The target is a TonB-dependent receptor plug domain-containing protein from Pedobacter.

Target sequence: MKKLLQSFFVMLLIATSVLAQDKTVTGTVTDQTDGSPLPGVSVTIVGTKLGTQTDVNGKYSLRAPSGSTKLIFSFIGYTNKTVTINGTTLNVTLDSDNKQLSEVVVVGYGTQLRKDVTGSSSTFKRV

Starting nanobody, numbered sequentially along the chain: EVQLVESGGGVVQPGGSLRLSCVASRITSSLLVMAWYRQTPGNQRDWLATIISNGSTYYADSVKGRFTVSRDNAKNTVYLQMNSLRPEDTALYYCRDKRRNYWGQGTLVTVSS

Here is the predicted structure of the unmutated complex.
């Protein structure tokens, strides 16, 4: 009878390890405005340092530990997006940060107005 | 740090054509996603066209059929061919490296009627 109890213990140990498995989350990150893929987007699991980047086709693959709930998508010049993990495929769109672009233009008026680079007159404007 | 320089802007009559160039320098890796925008005074930059490294292209409805984006990887250059130009196409035209979020300084296009 001890051999049956030891065999049951081993099977129980095997069963518990199977329940604690990671899952792989994949998807594509695209620009909301033009629909193009976004390469080099940072994809990170919330509350961890675990993450990846999108490839040249805007695709990512990330092994998420058991209990992971959300991904953060971050890209320079774009608004960050946090998305709940609700499956193995998660496609995301990002929006350009228009506030950042507007601030650069405003900060540069008088010295760095980009519309003046190739022949526009210098103008003093208040925003 | 990458540097983008647009050229090819100028004055053209309505119905005319221009070809803009965007030359990238100081790059350490491929141009993956490049786009063209334009801006008129007092407005945000409007997206026009995007080209990715595999040659796929995307266009805003306002320019589809008149503008063509293309690239020459050997020269690290992206082009915007603009045909059937209209007075409302008058703007400062920018290229952007979307992977790195760098902008050129712009080239002025004036379509005088």
């Amino acid at each position: 009878m001890k051999k049956l109890l030891q065999s049951f213990f081993v099977m129980l140990l095997i069963a518990t390890s199977v329940l604690a498995q990671d899952k792989t989350v994949t998807g594509t990150v695209t620009d909301q405005t033009d629909g193009s893929p976004l390469p080099g987007v940072s994809v990170t699991i919330v509350g961890t340092k675990l993450g990846t980047q999108t490839d040249v086709n805007g695709k990512y693959s990330l092994r998420a530990p058991s209990g992971s709930t959300k991904l953060i998508f971050s890209f320079i010049g774009y608004t960050n997006k946090t998305v709940t993990i609700n499956g193995t495929t998660l496609n995301v769109t990002l929006d350009s940060d228009n506030k950042q672009l507007s601030e650069v233009v405003v900060v540069g008026y008088g010295t760095q107005l980009r519309k003046d680079v190739t022949g526009s007159s210098s103008t003093f404007k208040r925003v | 740090e990458v540097q983008l320089v647009e050229s090819g802007g100028g004055v053209v009559q309505p119905g005319g054509s221009l070809r803009l160039s965007c030359v990238a320098s100081r790059i350490t890796s491929s141009l993956l996603v490049m786009a063209w925008y334009r801006q008129t005074p007092g407005n945000q930059r409007d997206w026009l066209a995007t080209i990715i490294s595999n040659g796929s292209t995307y266009y805003a409805d306002s320019v589809k059929g008149r503008f063509t984006v293309s690239r020459d990887n050997a020269k690290n250059t992206v082009y915007l061919q603009m045909n059937s130009l209209r007075p409302e196409d008058t703007a400062l035209y920018y290229c952007r490296d979307k992977r790195r979020n760098y902008w050129g300084q712009g080239t002025l296009v004036t379509v005088s009627s």

All structures and binding outcomes here come from prediction, and none has been measured.

## Mutant 1: CDR3

If p.Arg96Asn is introduced into the binder, binding is predicted to weaken against the reference (the best design so far, here the starting one). The binder's Arg96 only grazes the target's Gly77, Tyr78 and Ser96, yet with the shorter, neutral Asn the model cannot place the nanobody reliably. Arginine's reach or charge may matter more than those light contacts suggest.

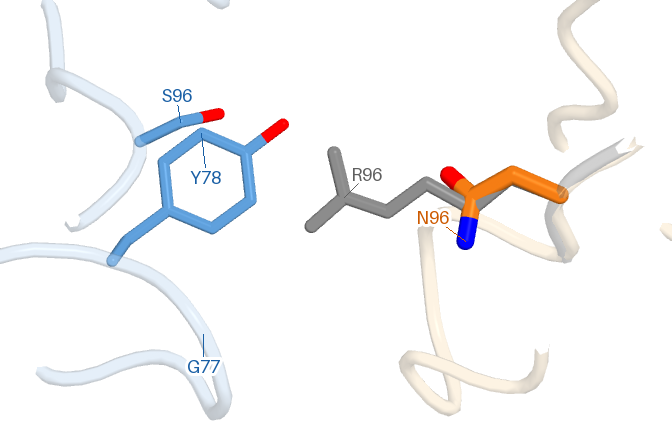
p.Arg96Asn overlaid on the reference pose near target Gly77, Tyr78 and Ser96, with the old side chain gray, the new one orange and the target's residues blue. Throughout, dashed lines are the polar contacts of just the one model drawn; the text follows the consensus of the predictions, so the two can differ.

## Mutant 2: CDR2 and CDR3

Basically, p.Asn54Ser+p.Tyr102Ser pushes predicted binding upward. The binder's Asn54 brushes target Asn57, while Ser54 holds no lasting contact, and neither does position 102 before or after. The pose shifts, and the binder's Tyr58 gains packing against target Gly35. The benefit may be indirect and cannot be assigned to either change. Both carry forward into the new reference.

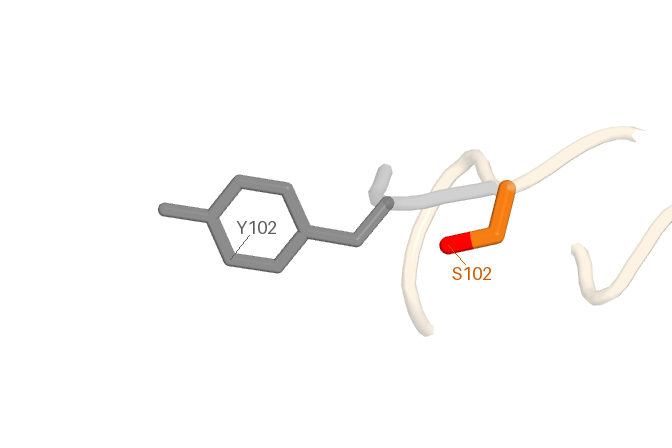
p.Tyr102Ser, with no target residue close enough to draw.

## Mutant 3: CDR1

The predicted interaction between the target and the p.Val33Arg mutant suffers badly. The binder's Val33 rests against target Pro39, a small nonpolar group on a nonpolar ring. With Arg there, no dependable pose emerges, probably because a long, charged side chain fits this spot poorly.

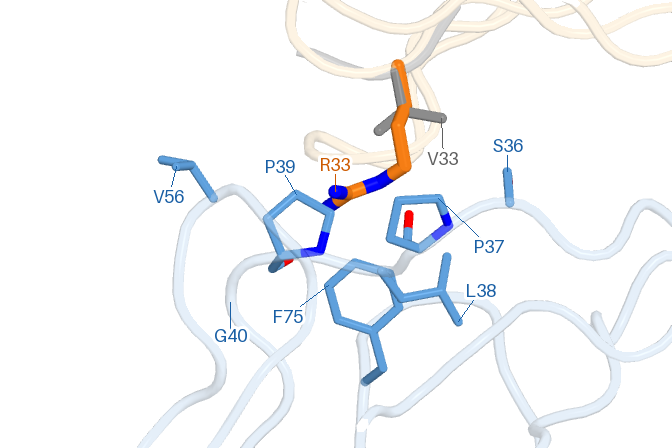
p.Val33Arg overlaid on the reference pose, facing target Pro37, Leu38, Pro39 and Gly40.

## Mutant 4: CDR3

The pair p.Arg96Gln+p.Asn101Thr falls far short of the reference in predicted binding. In the current reference, the binder's Arg96 hydrogen-bonds to target Ser96, and its Asn101 lies against target Ile76 and Gly77. Gln gives up charge and reach, while Thr adds a branch near the backbone. The mutant's placement becomes uncertain, and either change could be responsible.

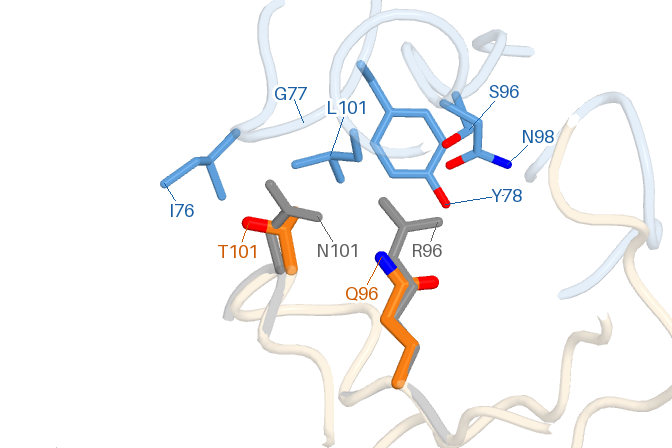
p.Arg96Gln+p.Asn101Thr overlaid on the reference pose near target Ile76, Gly77, Tyr78 and Ser96.

## Mutant 5: CDR2

Of the reference and the p.Thr50Glu mutant, the better predicted binder is the reference. The binder's Thr50 sits against target Asp34 and hydrogen-bonds to it, whereas the mutant finds no convincing pose. Glu would put one carboxylate beside another, so a likely explanation is that repulsion replaces a hydrogen bond.

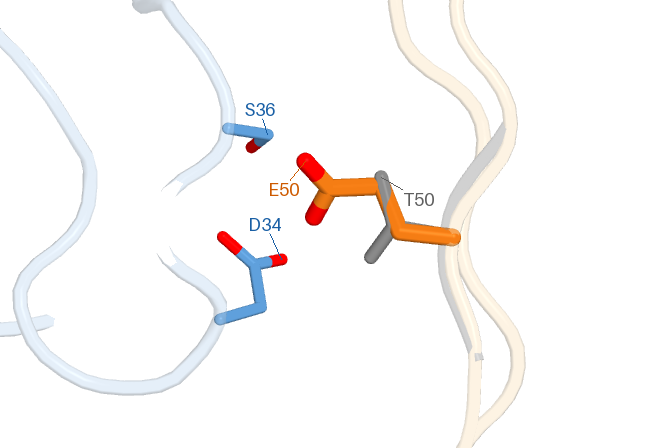
p.Thr50Glu overlaid on the reference pose beside target Asp34 and Ser36.

## Mutant 6: CDR3

With p.Arg96Ser, binding drops sharply, per the model, and the complex has no reliable arrangement. Serine can form hydrogen bonds, but it is probably too short to span the gap that the binder's Arg96 crosses to the target's Ser96.

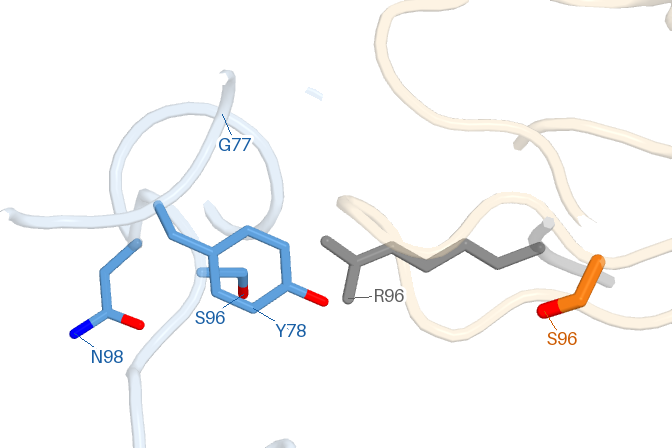
p.Arg96Ser with target Gly77, Tyr78, Ser96 and Asn98.

## Mutant 7: CDR3

If p.Arg96Asn is introduced into the current reference, binding is expected to weaken greatly. As in mutant 1, the pose becomes uncertain. This time the arginine being replaced has a hydrogen bond to target Ser96, so there may be more to lose.

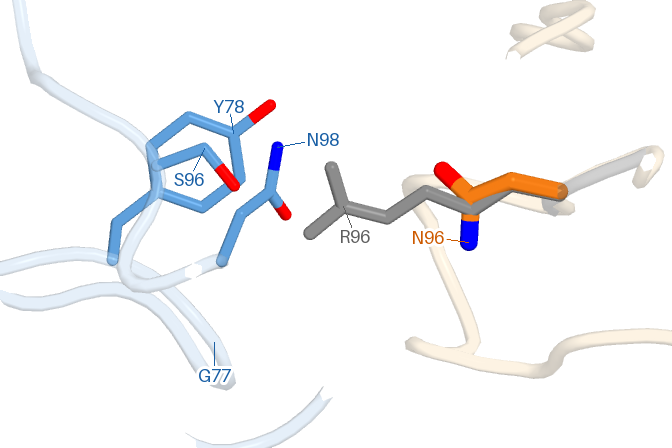
p.Arg96Asn overlaid on the reference pose near target Gly77, Tyr78, Ser96 and Asn98.

## Mutant 8: CDR1 and CDR2

Basically, p.Ser29Phe+p.Ile52His moves computed binding up. The binder's His52 keeps the packing that Ile had against target Pro37 and adds a hydrogen bond to the backbone of target Val56, something a hydrocarbon side chain cannot do. Position 29 has no persistent contact as Ser or Phe.

The pose also adjusts, and the binder's Arg99 now lies against target Pro39 and Gly40. His52 is the more obvious contributor, but it is not tested alone. Both changes join the reference.

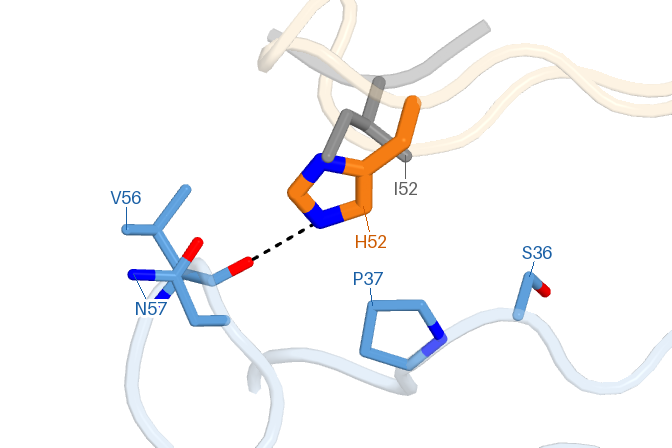
p.Ile52His with target Ser36, Pro37, Val56 and Asn57.

## Mutant 9: CDR3

The modelled interaction between the target and the p.Arg96Gly+p.Lys98Arg mutant suffers heavily, leaving no trustworthy pose. The binder's Lys98 forms salt bridges with target Asp31 and Asp34 and a hydrogen bond with target Ser36. Arg keeps that charge in a bulkier group, while Gly96 removes the side chain that reaches target Ser96. Losing Arg96 could be enough on its own, so this says little about Arg at 98.

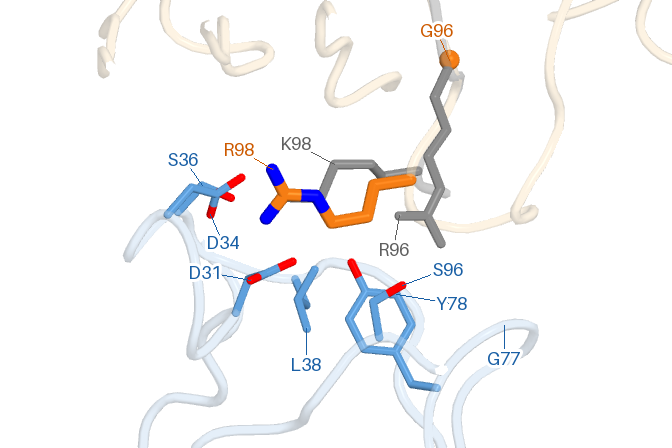
p.Arg96Gly+p.Lys98Arg overlaid on the reference pose near target Asp31, Asp34, Ser36 and Ser96.

## Mutant 10: CDR2 and CDR3

The pair p.Ser53Ala+p.Arg99Tyr roughly matches the reference in predicted binding. The binder's position 53 makes no regular contact either way. Tyr99 keeps Arg's packing on target Pro39 but loses Gly40, and in the shifted pose the binder's His52 gains packing against target Val56. These small differences may cancel, and neither change is kept.

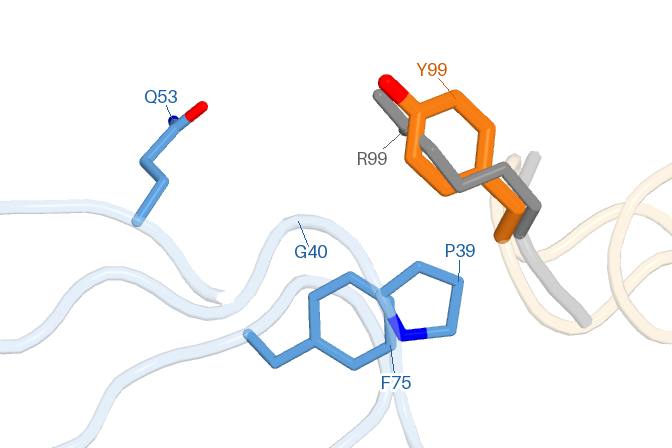
p.Arg99Tyr with target Pro39, Gly40, Gln53 and Phe75.

## Mutant 11: CDR2 and CDR3

Between the reference and p.Tyr58Glu+p.Arg96Pro, the reference is the better predicted binder by far. The binder's Tyr58 covers target Gly35 and Ser36, and Glu swaps that flat ring for a negative charge near target Asp34. Pro96 cannot make arginine's hydrogen bond to target Ser96, and it constrains the backbone. Either could explain why the model fails to settle on a pose.

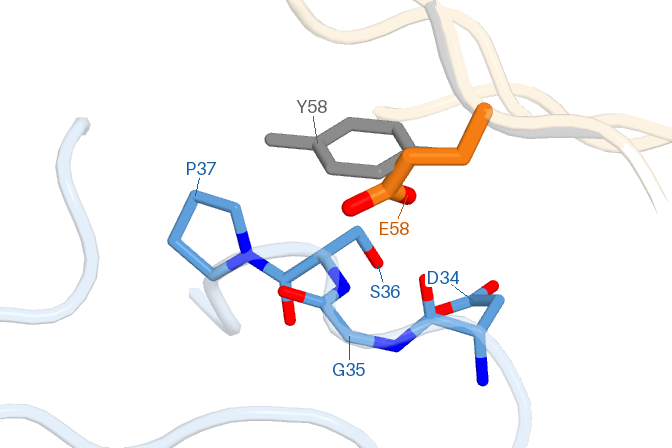
p.Tyr58Glu overlaid on the reference pose beside target Asp34, Gly35, Ser36 and Pro37.

## Mutant 12: CDR2 and CDR3

With p.His52Phe+p.Lys98Ala, modelled binding falls steeply and the placement is unreliable. Phe at binder position 52 could still cover target Pro37, but it cannot hydrogen-bond to the Val56 backbone. Ala98 can make neither lysine's salt bridges to target Asp31 and Asp34 nor its bond to Ser36. Both changes remove polar links, and their shares cannot be separated.

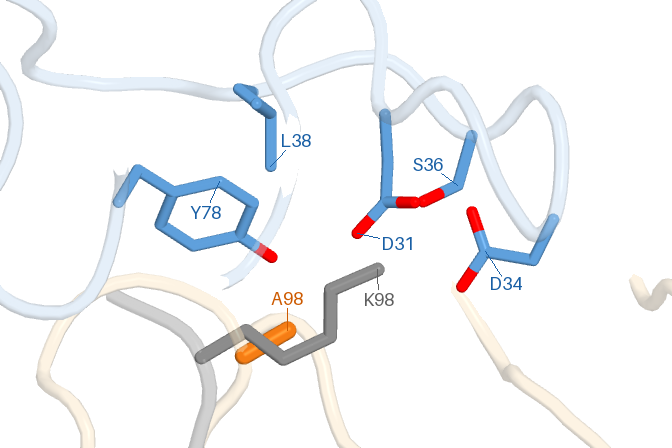
p.Lys98Ala overlaid on the reference pose near target Asp31, Asp34 and Ser36.

## Mutant 13: CDR2 and CDR3

If p.Thr50Ser+p.Arg96Gly goes into the binder, binding is predicted to weaken severely, with no well-defined pose. Ser50 retains the hydroxyl that Thr uses to bond to target Asp34, losing only a methyl group. Gly96 gives up the link to target Ser96 entirely and is the likelier cause, though Ser50 is not tested separately.

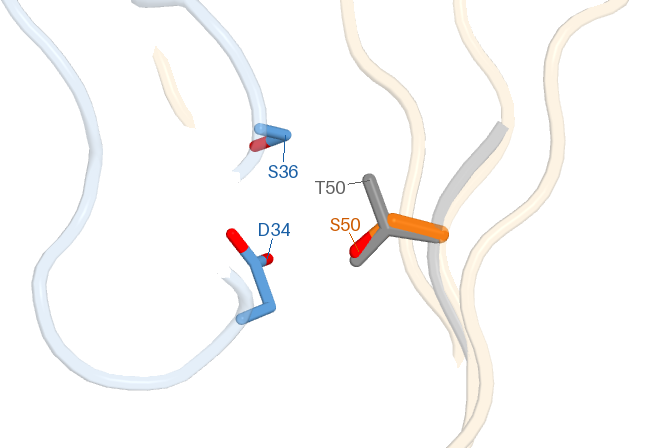
p.Thr50Ser overlaid on the reference pose beside target Asp34 and Ser36.

## Mutant 14: CDR2

Basically, p.Ser53Lys leaves predicted binding about where it is. The pose moves, but neither Ser nor Lys at this binder position keeps hold of the target. Together with Ala in mutant 10, this suggests a tolerant site. The reference keeps Ser53.

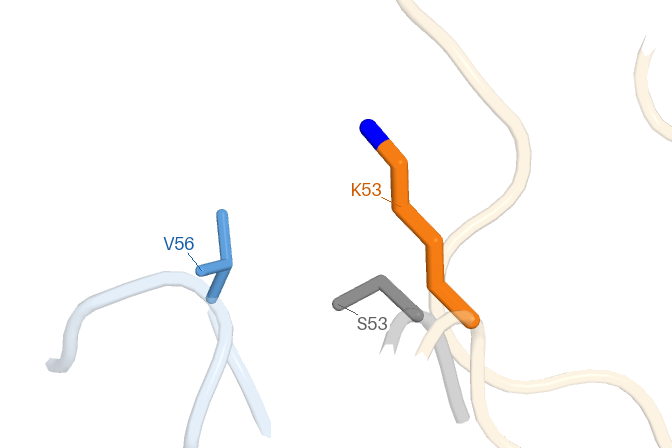
p.Ser53Lys with target Val56.

## Mutant 15: CDR3

The computed interaction between the target and the p.Arg100Leu mutant suffers greatly. The binder's Arg100 makes only glancing contact with target Ile76, yet with Leu the model loses confidence in the placement. So slight a contact does not explain a loss this large.

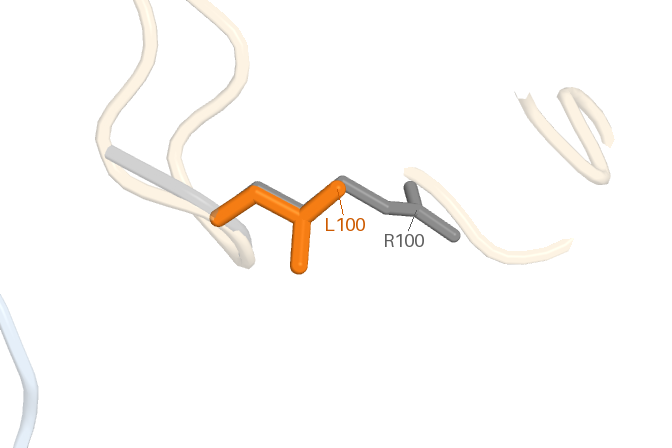
p.Arg100Leu overlaid on the reference pose, with no target residue close enough to draw.

## Mutant 16: CDR1

The change p.Ser30Arg outperforms the reference in predicted binding. The pose shifts, but neither side chain at binder position 30 touches the target consistently, so the contacts offer no explanation. An effect on loop shape or overall charge is possible. Arg30 carries forward into the reference.

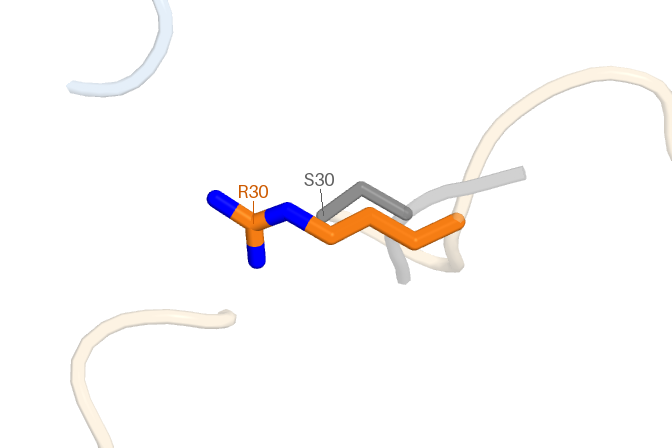
p.Ser30Arg, with no target residue near enough to show.

## Mutant 17: CDR3

Of the reference and p.Arg96Glu, the model strongly favors the reference. Glu reverses the charge and shortens the binder side chain that hydrogen-bonds to target Ser96, and no credible pose results. Since neutral Asn and Ser also fare poorly, the common problem is probably the absence of arginine, beyond any repulsion.

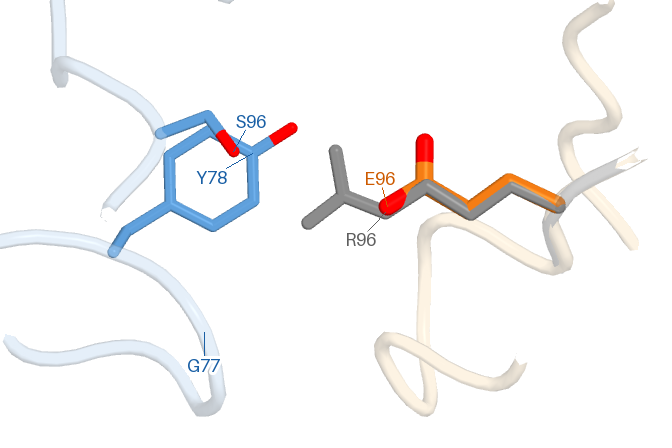
p.Arg96Glu overlaid on the reference pose near target Gly77, Tyr78 and Ser96.

## Mutant 18: CDR3

With p.Arg100Ile, binding drops a long way, per the model. The binder's Ile100 skims target Ile76, as Arg does, and also Val117. The pose shifts, and neighboring Arg99 loses its packing against target Gly40. With both Leu and Ile doing badly, Arg100 may support the interface indirectly, through its charge or the shape of CDR3.

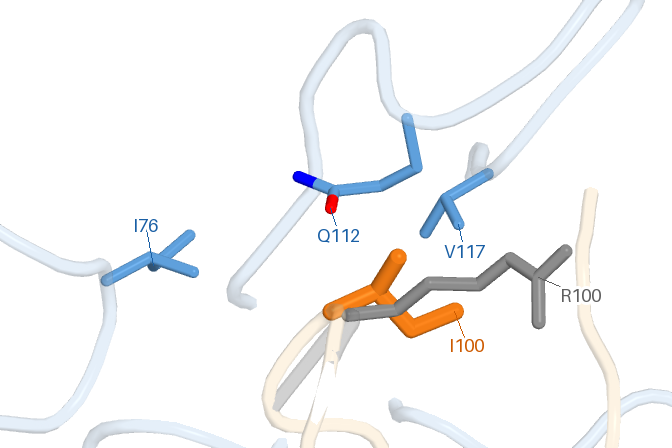
p.Arg100Ile with target Ile76, Gln112 and Val117, the old binder overlaid on the new pose.

## Mutant 19: CDR2 and CDR3

If p.Tyr58His+p.Arg96Lys is introduced, binding is expected to weaken markedly. The binder's Tyr58 spans target Gly35, Ser36 and Pro37, while the smaller His covers only Ser36. Lys96 stays positive but merely grazes target Ser96, without the hydrogen bond.

In the altered pose, the binder's Asn101 loses its packing against target Ile76. New contacts from binder Trp47 (a hydrogen bond to target Asp34) and Thr50 (packing against target Ser36) evidently do not compensate. Charge alone may be insufficient at 96, though the accompanying change leaves that open.

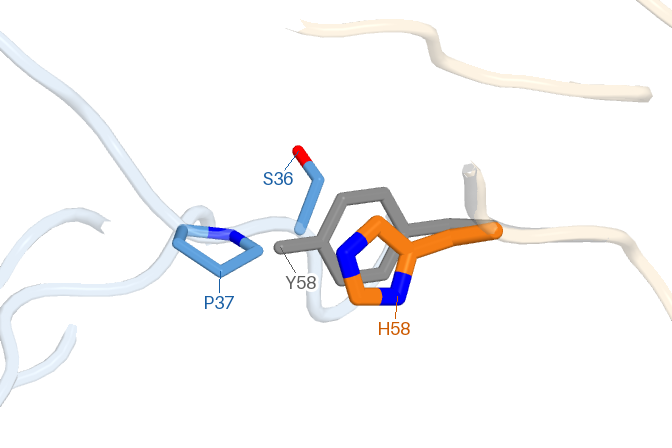
p.Tyr58His with target Ser36 and Pro37, the old binder overlaid on the new pose.

## The final design

The best design overall is mutant 16, which carries p.Ser29Phe+p.Ser30Arg+p.Ile52His+p.Asn54Ser+p.Tyr102Ser. Its predicted binding is far better than the starting nanobody's, with moderate confidence in the interface.

Final sequence: EVQLVESGGGVVQPGGSLRLSCVASRITFRLLVMAWYRQTPGNQRDWLATIHSSGSTYYADSVKGRFTVSRDNAKNTVYLQMNSLRPEDTALYYCRDKRRNSWGQGTLVTVSS

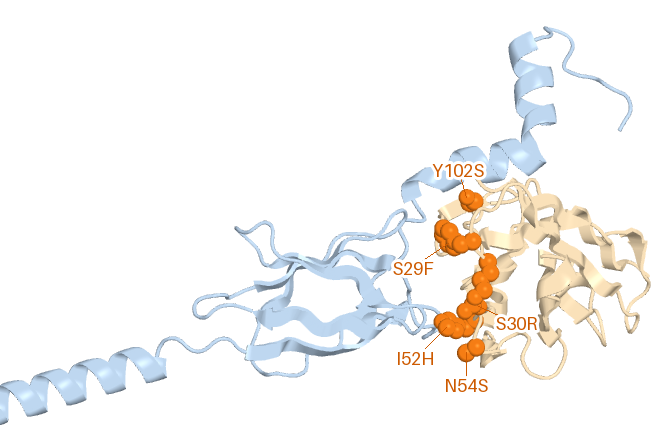
The whole final complex, with the target pale blue, the binder pale orange and the side chains that differ from the start as orange spheres.

## What this target wants

The predictions favor a binder that grips the target's stretch from Asp31 to Gly40. Its acidic end suits a positive Lys98 and a small hydrogen-bond donor, Thr50, with the binder's Trp47 lying against target Thr33 and Asp34. Further along, packing dominates: binder Tyr58 lays a broad ring over target Gly35 to Pro37, and nonpolar Leu32 and Val33 meet target Pro39. The binder's His52 combines packing on target Pro37 with a hydrogen bond to the Val56 backbone.

CDR3 extends the grip. Its Arg99 lies against target Pro39, Gly40 and Phe75, its Asn101 against target Ile76 and Gly77, and its Arg96 reaches target Ser96. Framework residues add untested packing, Arg45 and Trp103 against target Leu101, and Pro41 and Leu108 against target Tyr109.

The predictions argue against replacing the binder's Arg96, or putting Glu at 50, Arg at 33, or Leu or Ile at 100. Support for Tyr58, Lys98 and Asn101 is less direct, since they change only alongside other residues. They favor keeping these contacts and exploring around them, as four of the five retained changes make no lasting contact with the target.